# Reshaping a minibinder against ubiquinone biosynthesis O-methyltransferase

A phenylalanine sits in a loop of ubiquinone biosynthesis O-methyltransferase from Pseudomonadota, beside helices bearing both oily and charged side chains. This patch was the site for a 66-residue minibinder.

Target sequence: MVHEPDNKDQRSFYDAAYGTAGFGAQRLFPNEELCRFMGRNFFPVAQETRGTVKILETGCGSGANLWMIAKQGFDAYGIDLSAEGIALCKAMLDHYETKATLNVGDMTQTGYAADYFDAVVDVFSSNCLTRNDGAHFLAEVARILKPGGKFFSYFPSKSSDTWTKPNHPDPDFKQRLDEDTLNGLHRIDGPFQGNNYAFRFLDPDGYDAMLEAAGLKTTHCELSGRTYRGREEYFEFLVIEASKP

Starting binder: SRSDQIDPDFRPVFEAALGPAFDEFLKVVDEYEGPELAAAIEELLVDNGFEDDEAEAFVEWFESSR

A model of the two together, with the target as the first chain:
Amino acid sequence: MVHEPDNKDQRSFYDAAYGTAGFGAQRLFPNEELCRFMGRNFFPVAQETRGTVKILETGCGSGANLWMIAKQGFDAYGIDLSAEGIALCKAMLDHYETKATLNVGDMTQTGYAADYFDAVVDVFSSNCLTRNDGAHFLAEVARILKPGGKFFSYFPSKSSDTWTKPNHPDPDFKQRLDEDTLNGLHRIDGPFQGNNYAFRFLDPDGYDAMLEAAGLKTTHCELSGRTYRGREEYFEFLVIEASKP
Amino acid sequence: SRSDQIDPDFRPVFEAALGPAFDEFLKVVDEYEGPELAAAIEELLVDNGFEDDEAEAFVEWFESSR
């Protein structure tokens, strides 16, 4: 039997993780590559003008990245499917004595106006969409970015062992839903061990093609990989920056 | 000094994360190295009101961010 993931499966997993574990289920500090992206593109902006720079995190979760964006003085926005995640995000922002505009919602249909954001950041979140919904997400990113606006993505690579040697204990979750998407994810070590929802991988050319189809231009692409369990598992991320012409 | 060599992409982020503990954190980074640095950072943070698991998470993050 092949399990067909949908938004209900993903929402159920994240709501349970947030509701039972609180901050212990999520990172407390921002993603390192996001910090480098901010350093290259936004930390040079003078402090007194940062409040006019609008930055959306899609899939903001409990706010480990978003609190940093807000605390640095930017006009921060966060969207996530999980109401419990958003509640924790509000608490994290309060802890750091800062604020952001938060919405419980779907990153493929954000409700924001066209040409509204200076940046949209996706930190290991849009990979939970199938290929088709991922294309809808990038079309939404292109719509809501200002001309010259920037997109950041930290995204699983097809060079990861999880993609090349899927080992989910339930055979129904080892099936490929499309050319980029596994029906479930089982990692021996690291985050999201044993999850049962769709998980998408790309290689650099594949991500570039999807960005181009959405009208975005790749401006930066690096690989960030590491091993686990004494080099028995390799997992790799794409570090992507793109712009709207 | 070693604290002067903190990546400028991360220095303001560490400052925001640590608040009042940041100045002493810079002294700890200058004073300790190797495994003793991790322990000294954890002790500093706990002494400044961070929870144990929060201090451990910060050290892990700092070591991956350098």
């Amino acid at each position: 039997m092949v399990h067909e993931p949908d938004n209900k499966d993903q929402r159920s997993f994240y709501d349970a993780a947030y509701g039972t574990a609180g901050f212990g289920a999520q990172r407390l500090f921002p993603n390192e590559e996001l910090c480098r992206f901010m350093g290259r593109n936004f930390f040079p902006v003078a402090q007194e003008t940062r409040g006019t720079v609008k930055i959306l995190e899609t899939g903001c979760g409990s706010g480990a990245n978003l609190w940093m964006i807000a605390k640095q003085g930017f006009d921060a926005y966060g969207i996530d499917l999980s109401a419990e995640g958003i509640a924790l995000c509000k608490a994290m922002l309060d802890h750091y004595e800062t604020k952001a505009t938060l919405n419980v919602g779907d990153m493929t249909q954000t409700g924001y106006a066209a040409d509204y954001f200076d940046a949209v950041v996706d930190v290991f979140s849009s990979n939970c969409l199938t290929r088709n919904d991922g294309a809808h997400f990038l079309a939404e990113v292109a719509r809501i970015l200002k001309p010259g606006g920037k997109f950041f993505s930290y995204f699983p690579s097809k060079s990861s062992d999880t993609w090349t040697k899927p080992n989910h204990p339930d055979p129904d979750f080892k099936q490929r839903l499309d050319e980029d998407t596994l029906n479930g994810l089982h990692r021996i070590d690291g985050p999201f061990q044993g999850n049962n929802y769709a998980f998408r991988f790309l290689d650099p050319d594949g991500y570039d093609a999807m960005l181009e189809a959405a009208g975005l231009k790749t401006t930066h692409c690096e690989l960030s990989g590491r091993t686990y369990r004494g080099r028995e598992e390799y997992f790799e991320f794409l570090v992507i920056e793109a712009s709207k012409p | 000094s070693r604290s002067d060599q903190i990546d400028p992409d991360f220095r303001p982020v560490f400052e925001a994360a640590l608040g009042p503990a940041f100045d002493e954190f810079l002294k700890v980074v200058d004073e300790y190295e190797g495994p003793e640095l991790a322990a000294a950072i954890e002790e500093l943070l706990v002494d400044n009101g961070f929870e144990d698991d929060e201090a451990e998470a910060f050290v892990e993050w700092f070591e991956s961010s350098r």

The binder's helices 1 and 4 both met that phenylalanine, the target's Phe29. Each variant was built from, and compared with, the working design, meaning the best so far. All structures and binding effects here were computed, and none was tested experimentally.

## Phe58→Trp

The binder's Phe58, in helix 4, packed against the target's Phe29. With tryptophan there, predicted binding got far worse. No reliable pose emerged, suggesting that the larger ring did not fit.

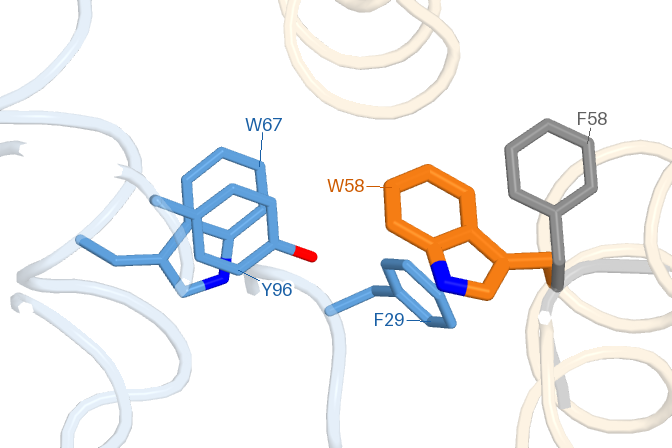
Phe58→Trp overlaid on the earlier pose, with the old side chain gray, the new one orange and the target's Phe29, Trp67 and Tyr96 blue. Each close-up shows one of several predicted models, with close polar atoms joined by dashes; a bond that most other predictions lack is treated as absent in the text.

## Asp9→Phe and Phe10→Tyr

The binder's loop residue Asp9 touched the target's Arg36 and Gly39, while Phe10, in helix 1, lay against Glu32, Cys35 and Arg36. Replacing both produced looser predicted binding. Phe9 added the target's Arg40, and Tyr10 hydrogen-bonded to Arg36 and the Glu32 backbone, so the contacts did not explain the decline.

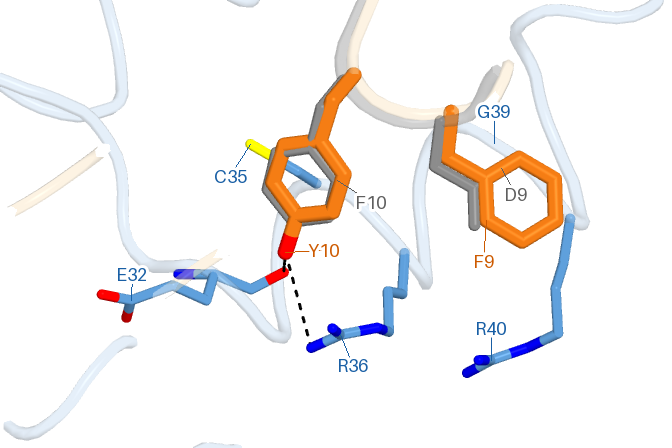
Asp9→Phe and Phe10→Tyr with the target's Glu32, Cys35, Arg36, Gly39 and Arg40.

## Phe10→Trp

Here only the binder's Phe10 changed, on its perch over the target's Glu32, Cys35 and Arg36. Predicted affinity was severely compromised. Trp10 no longer packed against Arg36, which formed a salt bridge with the binder's Asp7, and the binder's Trp61 left the target's Glu32. The bulkier ring may have unsettled its neighbors.

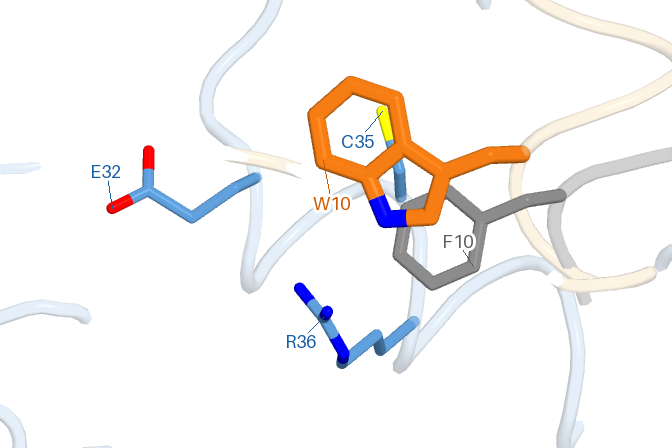
Phe10→Trp with the target's Glu32, Cys35 and Arg36.

## Phe58→Tyr

Tyrosine added just a hydroxyl to the binder ring facing the target's Phe29. Per the model, this probably impaired recognition greatly. No dependable pose was found, perhaps because a snug, nonpolar space could not accept the hydroxyl.

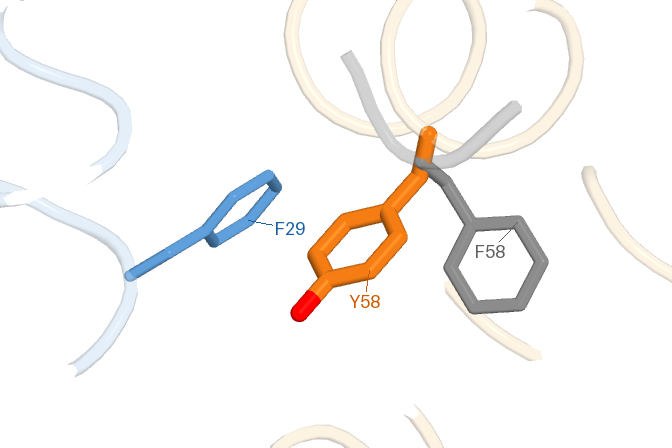
Phe58→Tyr with the target's Phe29.

## Ala17→Tyr and Phe58→Lys

The binder's Ala17, in helix 1, touched the target's Phe29 and Trp67, and Phe58 also met Phe29. With both replaced, affinity was expected to decrease sharply. The model could not settle on a complex. Crowding at 17 or a buried charge at 58 could have been responsible.

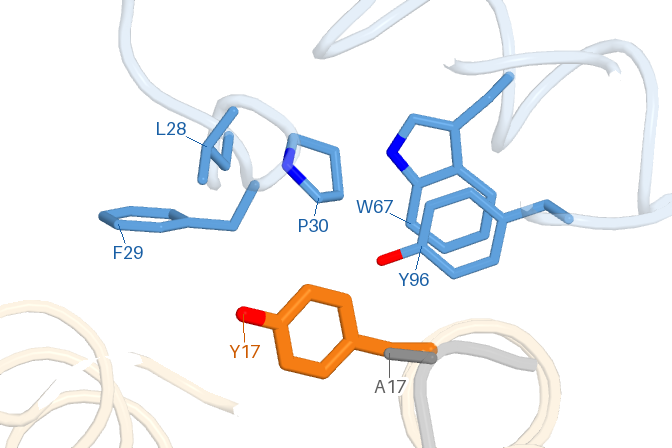
Ala17→Tyr with the target's Leu28, Phe29, Pro30, Trp67 and Tyr96.

## Ala17→Thr and Ala57→Trp

Both binder alanines touched the target's Phe29, Ala57 from helix 4, and Ala17 also met Trp67. Owing to these replacements, the modeled complex weakened. Trp57 reached the target's Phe23, but Thr17 lost Trp67, and the binder's Ser64 traded its hydrogen bond to Glu32 for a backbone bond to Arg36. Either larger side chain might have shifted the fit.

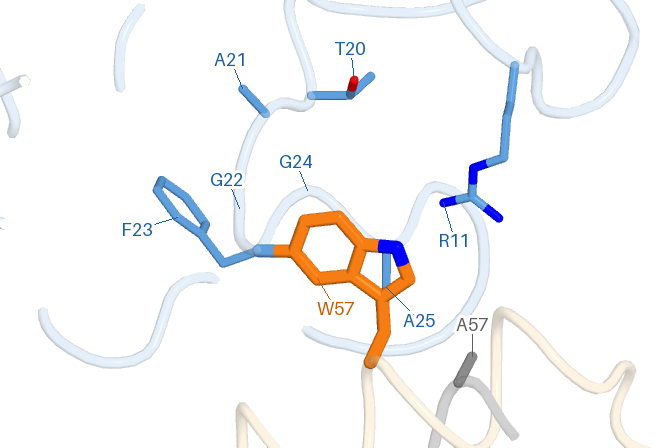
Ala57→Trp with the target's Arg11 and Thr20 through Ala25.

## Asp9→Tyr

The binder's Asp9 rested on the target's Arg36 and Gly39. With tyrosine in its place, predicted binding got better. Tyr9 also reached the target's Arg40, and the binder's Ser65 gained a backbone hydrogen bond to Arg36, although Val13 left the target's Pro30. Evidently an acid was not required beside these arginines, and an uncharged side chain with a polar tip may have suited them. This became the working design.

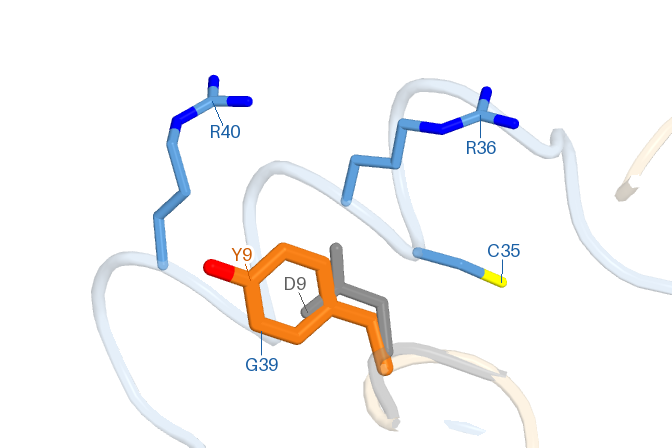
Asp9→Tyr with the target's Cys35, Arg36, Gly39 and Arg40.

## Ala57→Ser and Trp61→Tyr

In helix 4, the binder's Ala57 touched the target's Phe29, while Trp61 covered Phe29 and Pro30 and hydrogen-bonded to the Pro30 backbone. The pair produced roughly equivalent predicted binding and was not kept. Ser57 still met Phe29, and Tyr61 retained the tryptophan's contacts while adding Glu32. Either ring apparently could pack and donate a hydrogen bond.

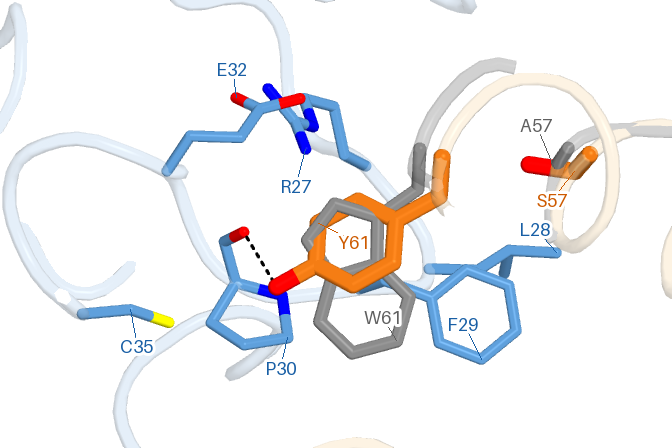
Trp61→Tyr and Ala57→Ser with the target's Arg27 through Pro30, Glu32 and Cys35.

## Phe10→Met and Ala16→Phe

In helix 1, the binder's Phe10 lay on the target's Glu32, Cys35 and Arg36, and Ala16 on Trp67. Predicted affinity was about conserved, leaving the working design unchanged. Phe16 added the target's Lys71, but Met10 missed Arg36. The binder's Pro12 and Val13 left the target's Phe43, and Pro12 lost its backbone bond to Gln72. Gains and losses may have canceled.

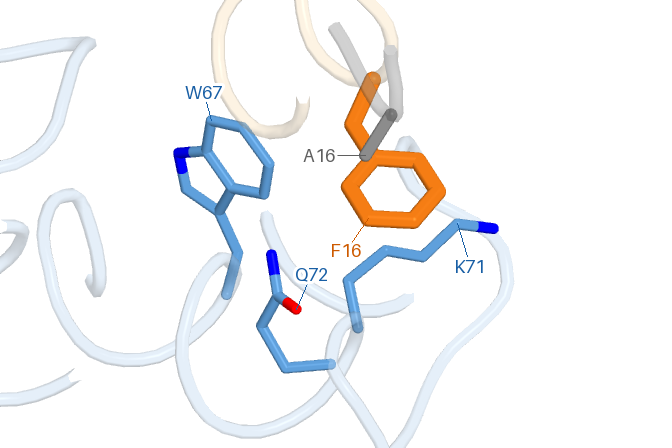
Ala16→Phe with the target's Trp67, Lys71 and Gln72.

## Tyr9→Leu and Val13→Ile

The binder's Tyr9 touched the target's Arg36, Gly39 and Arg40, and Val13, in helix 1, sat against Cys35, Phe43 and Met68. Per the model, the pair probably impaired recognition. Ile13 kept the valine's partners, while Leu9 exchanged Arg40 for Cys35 and Phe43. The binder's Pro12 lost Phe43 and Gln72, possibly nudged aside by either newcomer.

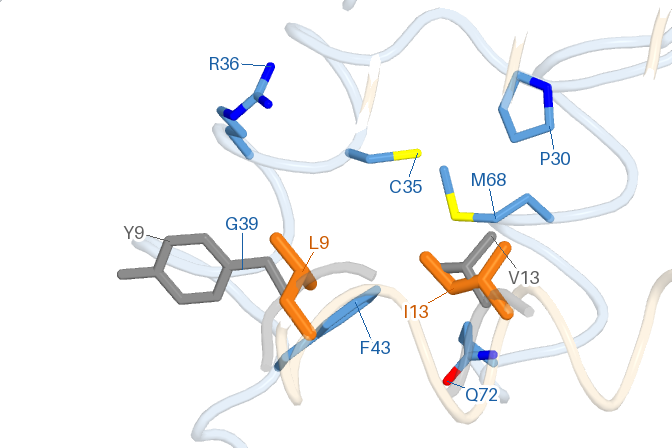
Val13→Ile and Tyr9→Leu with target residues including Cys35, Arg36, Phe43, Met68 and Gln72.

## Ala57→Gln and Ser64→Ala

Along helix 4, the binder's Ala57 touched the target's Phe29, and Ser64 touched Glu32. With both replaced, affinity was expected to increase. Gln57 packed against Leu28 and Phe29 and hydrogen-bonded to the Leu28 backbone. Ala64 kept Glu32 and gained a backbone bond to Arg36, while the binder's Glu54 picked up Phe29.

Glutamine's reach and amide plausibly suited the loop's exposed backbone, but neither replacement was tried alone. Both entered the working design.

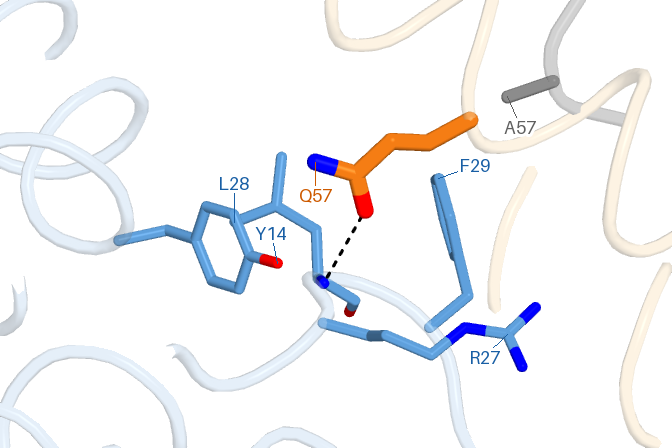
Ala57→Gln with the target's Tyr14, Arg27, Leu28 and Phe29.

## Ala16→Asp and Arg66→Gln

The binder's Ala16 met the target's Trp67, and the terminal Arg66 grazed Arg36. The modeled complex stayed about as strong as before, and the pair was set aside. Asp16 added packing on the target's Lys71 and a hydrogen bond to Gln72, while Gln66 remained peripheral. The cost of stripping water from the acid may have offset its new contacts.

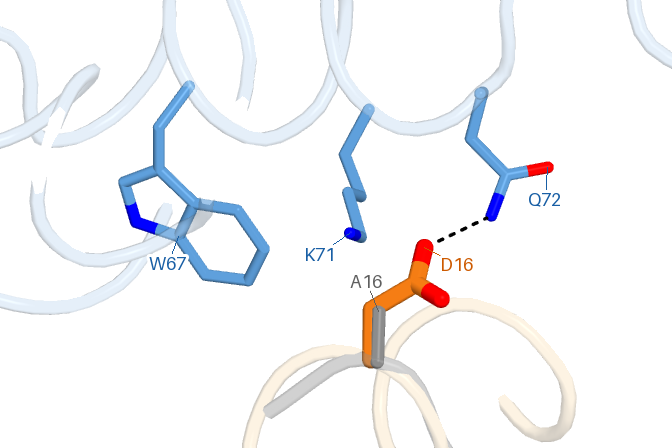
Ala16→Asp with the target's Trp67, Lys71 and Gln72.

## Glu51→Tyr and Phe58→Lys

The binder's loop residue Glu51 had no lasting target contact, whereas Phe58 pressed on the target's Phe29. Predicted binding got much worse. No trustworthy pose remained. Lysine in place of a nonpolar ring was the likelier cause, though it was not isolated.

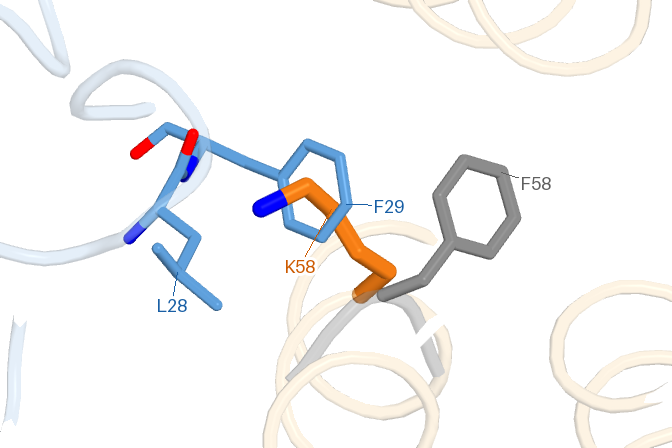
Phe58→Lys overlaid on the earlier pose, with the target's Leu28 and Phe29.

## Glu51→Arg and Ser65→Pro

The binder's Glu51 stood clear of the target, and Ser65, ending helix 4, made a backbone hydrogen bond to the target's Arg36. These replacements produced looser predicted binding. Arg51 only brushed the target's Leu28. Pro65 kept the bond, but the binder's Ala64 lost its own, and Glu54 left the target's Phe29. Proline may have distorted the helix end.

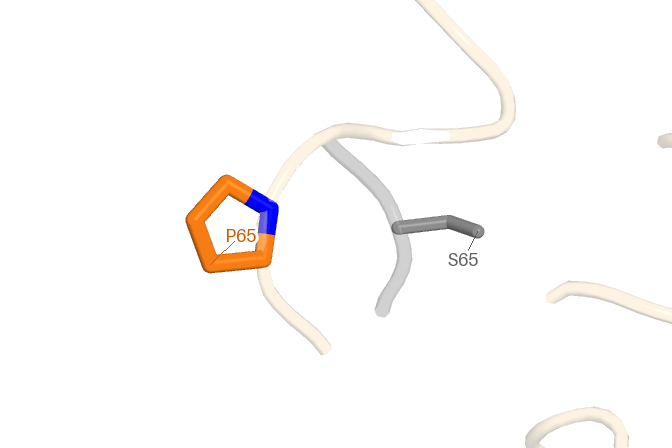
Ser65→Pro, with the old binder overlaid on the new pose and no target residue near enough to draw.

## Tyr9→Arg and Phe58→Leu

The binder's Tyr9 now lay on the target's Gly39 and Arg40, and Phe58 on Phe29. Predicted affinity was badly compromised. No credible pose was obtained. Arg9 might have been repelled by the target's arginines, and leucine lacked the flat face of Phe58.

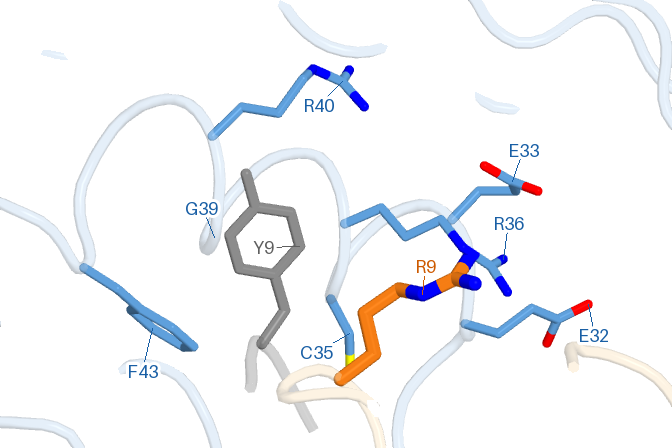
Tyr9→Arg overlaid on the earlier pose, with target residues including Arg36, Gly39, Arg40 and Phe43.

## Ala17→Val and Asp53→Ser

The binder's Ala17 touched the target's Phe29 and Trp67, while Asp53, in helix 4, had no consistent partner. Per the model, recognition probably suffered. Val17 kept both contacts and Ser53 skimmed the target's Tyr18, but the binder's Glu54 lost Phe29. A branched side chain at 17 may have been too bulky beside those rings.

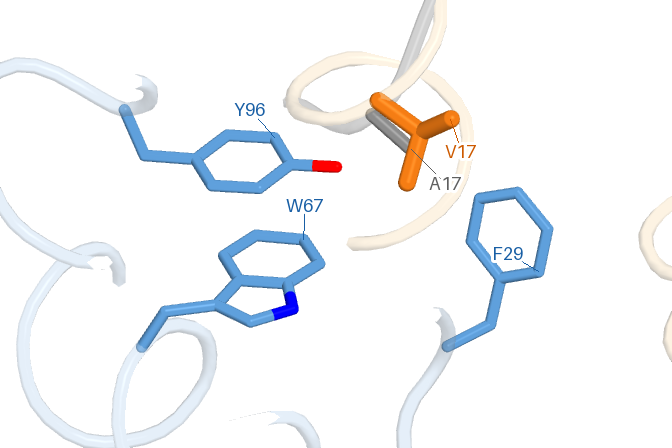
Ala17→Val with the target's Phe29, Trp67 and Tyr96.

## Phe50→Thr and Phe58→Met

The binder's Phe50, in a loop, had no regular target contact, and Phe58 faced the target's Phe29. With both replaced, affinity was expected to fall steeply. The pose was unreliable. Flexible methionine may have been a poor substitute for the ring, or losing Phe50 may have disturbed the binder's fold.

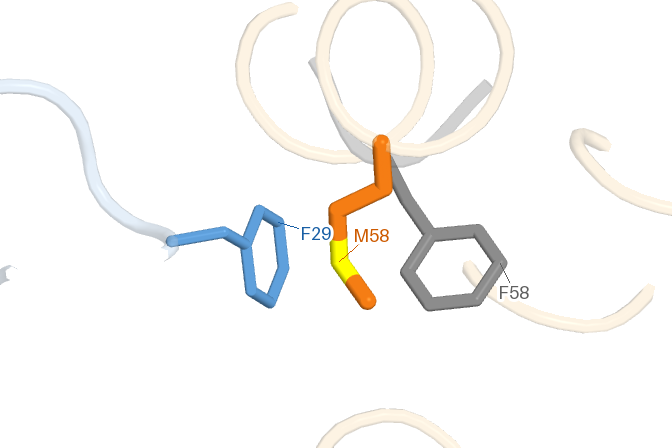
Phe58→Met overlaid on the earlier pose, with the target's Phe29.

## Tyr9→Ser and Ala16→Asp

The binder's Tyr9 touched the target's Gly39 and Arg40, and Ala16 touched Trp67. Owing to this pair, the modeled complex strengthened, and both were kept. Ser9 only lightly met the target's Cys35, Arg36, Gly39, Arg40 and Phe43. Asp16 again packed on Trp67 and Lys71 and hydrogen-bonded to Gln72.

Because Asp16 had made little difference alongside Gln66, the serine or the combination may have been responsible. The contacts did not explain why a smaller residue at 9 would help.

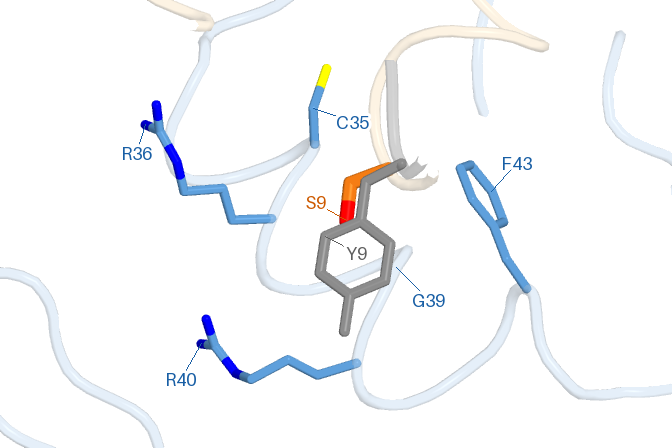
Tyr9→Ser with the target's Cys35, Arg36, Gly39, Arg40 and Phe43.

## What this target wants from a binder

That last variant was the best overall, carrying Asp9→Ser, Ala16→Asp, Ala57→Gln and Ser64→Ala. Its interface was modeled with confidence, and its predicted binding was far better than the starting binder's.

Final binder: SRSDQIDPSFRPVFEDALGPAFDEFLKVVDEYEGPELAAAIEELLVDNGFEDDEAEQFVEWFEASR

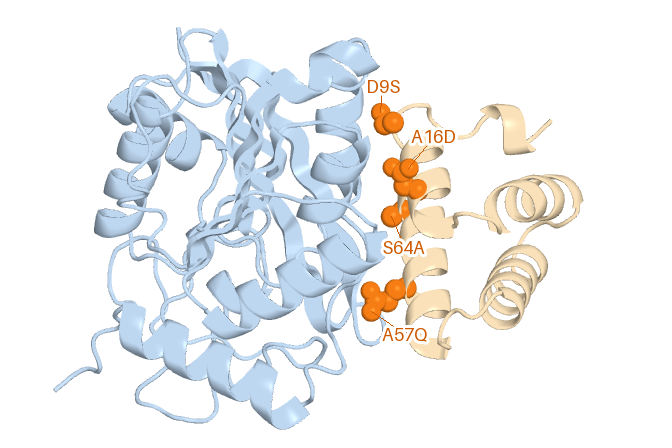
The final complex, with the target pale blue, the binder pale orange and the side chains that differ from the start as orange spheres.

The predictions favored surrounding the target's Phe29 with the binder's Ala17, Glu54, Gln57, Phe58 and Trp61. Position 58 did best as phenylalanine, and 17 as alanine. Position 61 suited a ring able to hydrogen-bond to the target's Pro30 backbone. Glutamine at 57, which finally bonded to the target's Gln26 and Leu28 backbones, was favored together with alanine at 64.

Along the target's helices, the predictions favored the binder's Phe10 against Glu32, Cys35 and Arg36, compact Pro12 and Val13 against Phe43, and backbone bonds from 64 and 65 to Arg36. An acid at binder position 16 fitted beside the target's Lys71 and Gln72, and the best results at 9 came with the uncharged, polar serine or tyrosine.

The predictions argued most clearly against tryptophan at binder position 10 and tryptophan or tyrosine at 58. Other replacements at 58, larger residues at 17 and proline at 65 also fared poorly, though only in pairs that left their individual effects uncertain.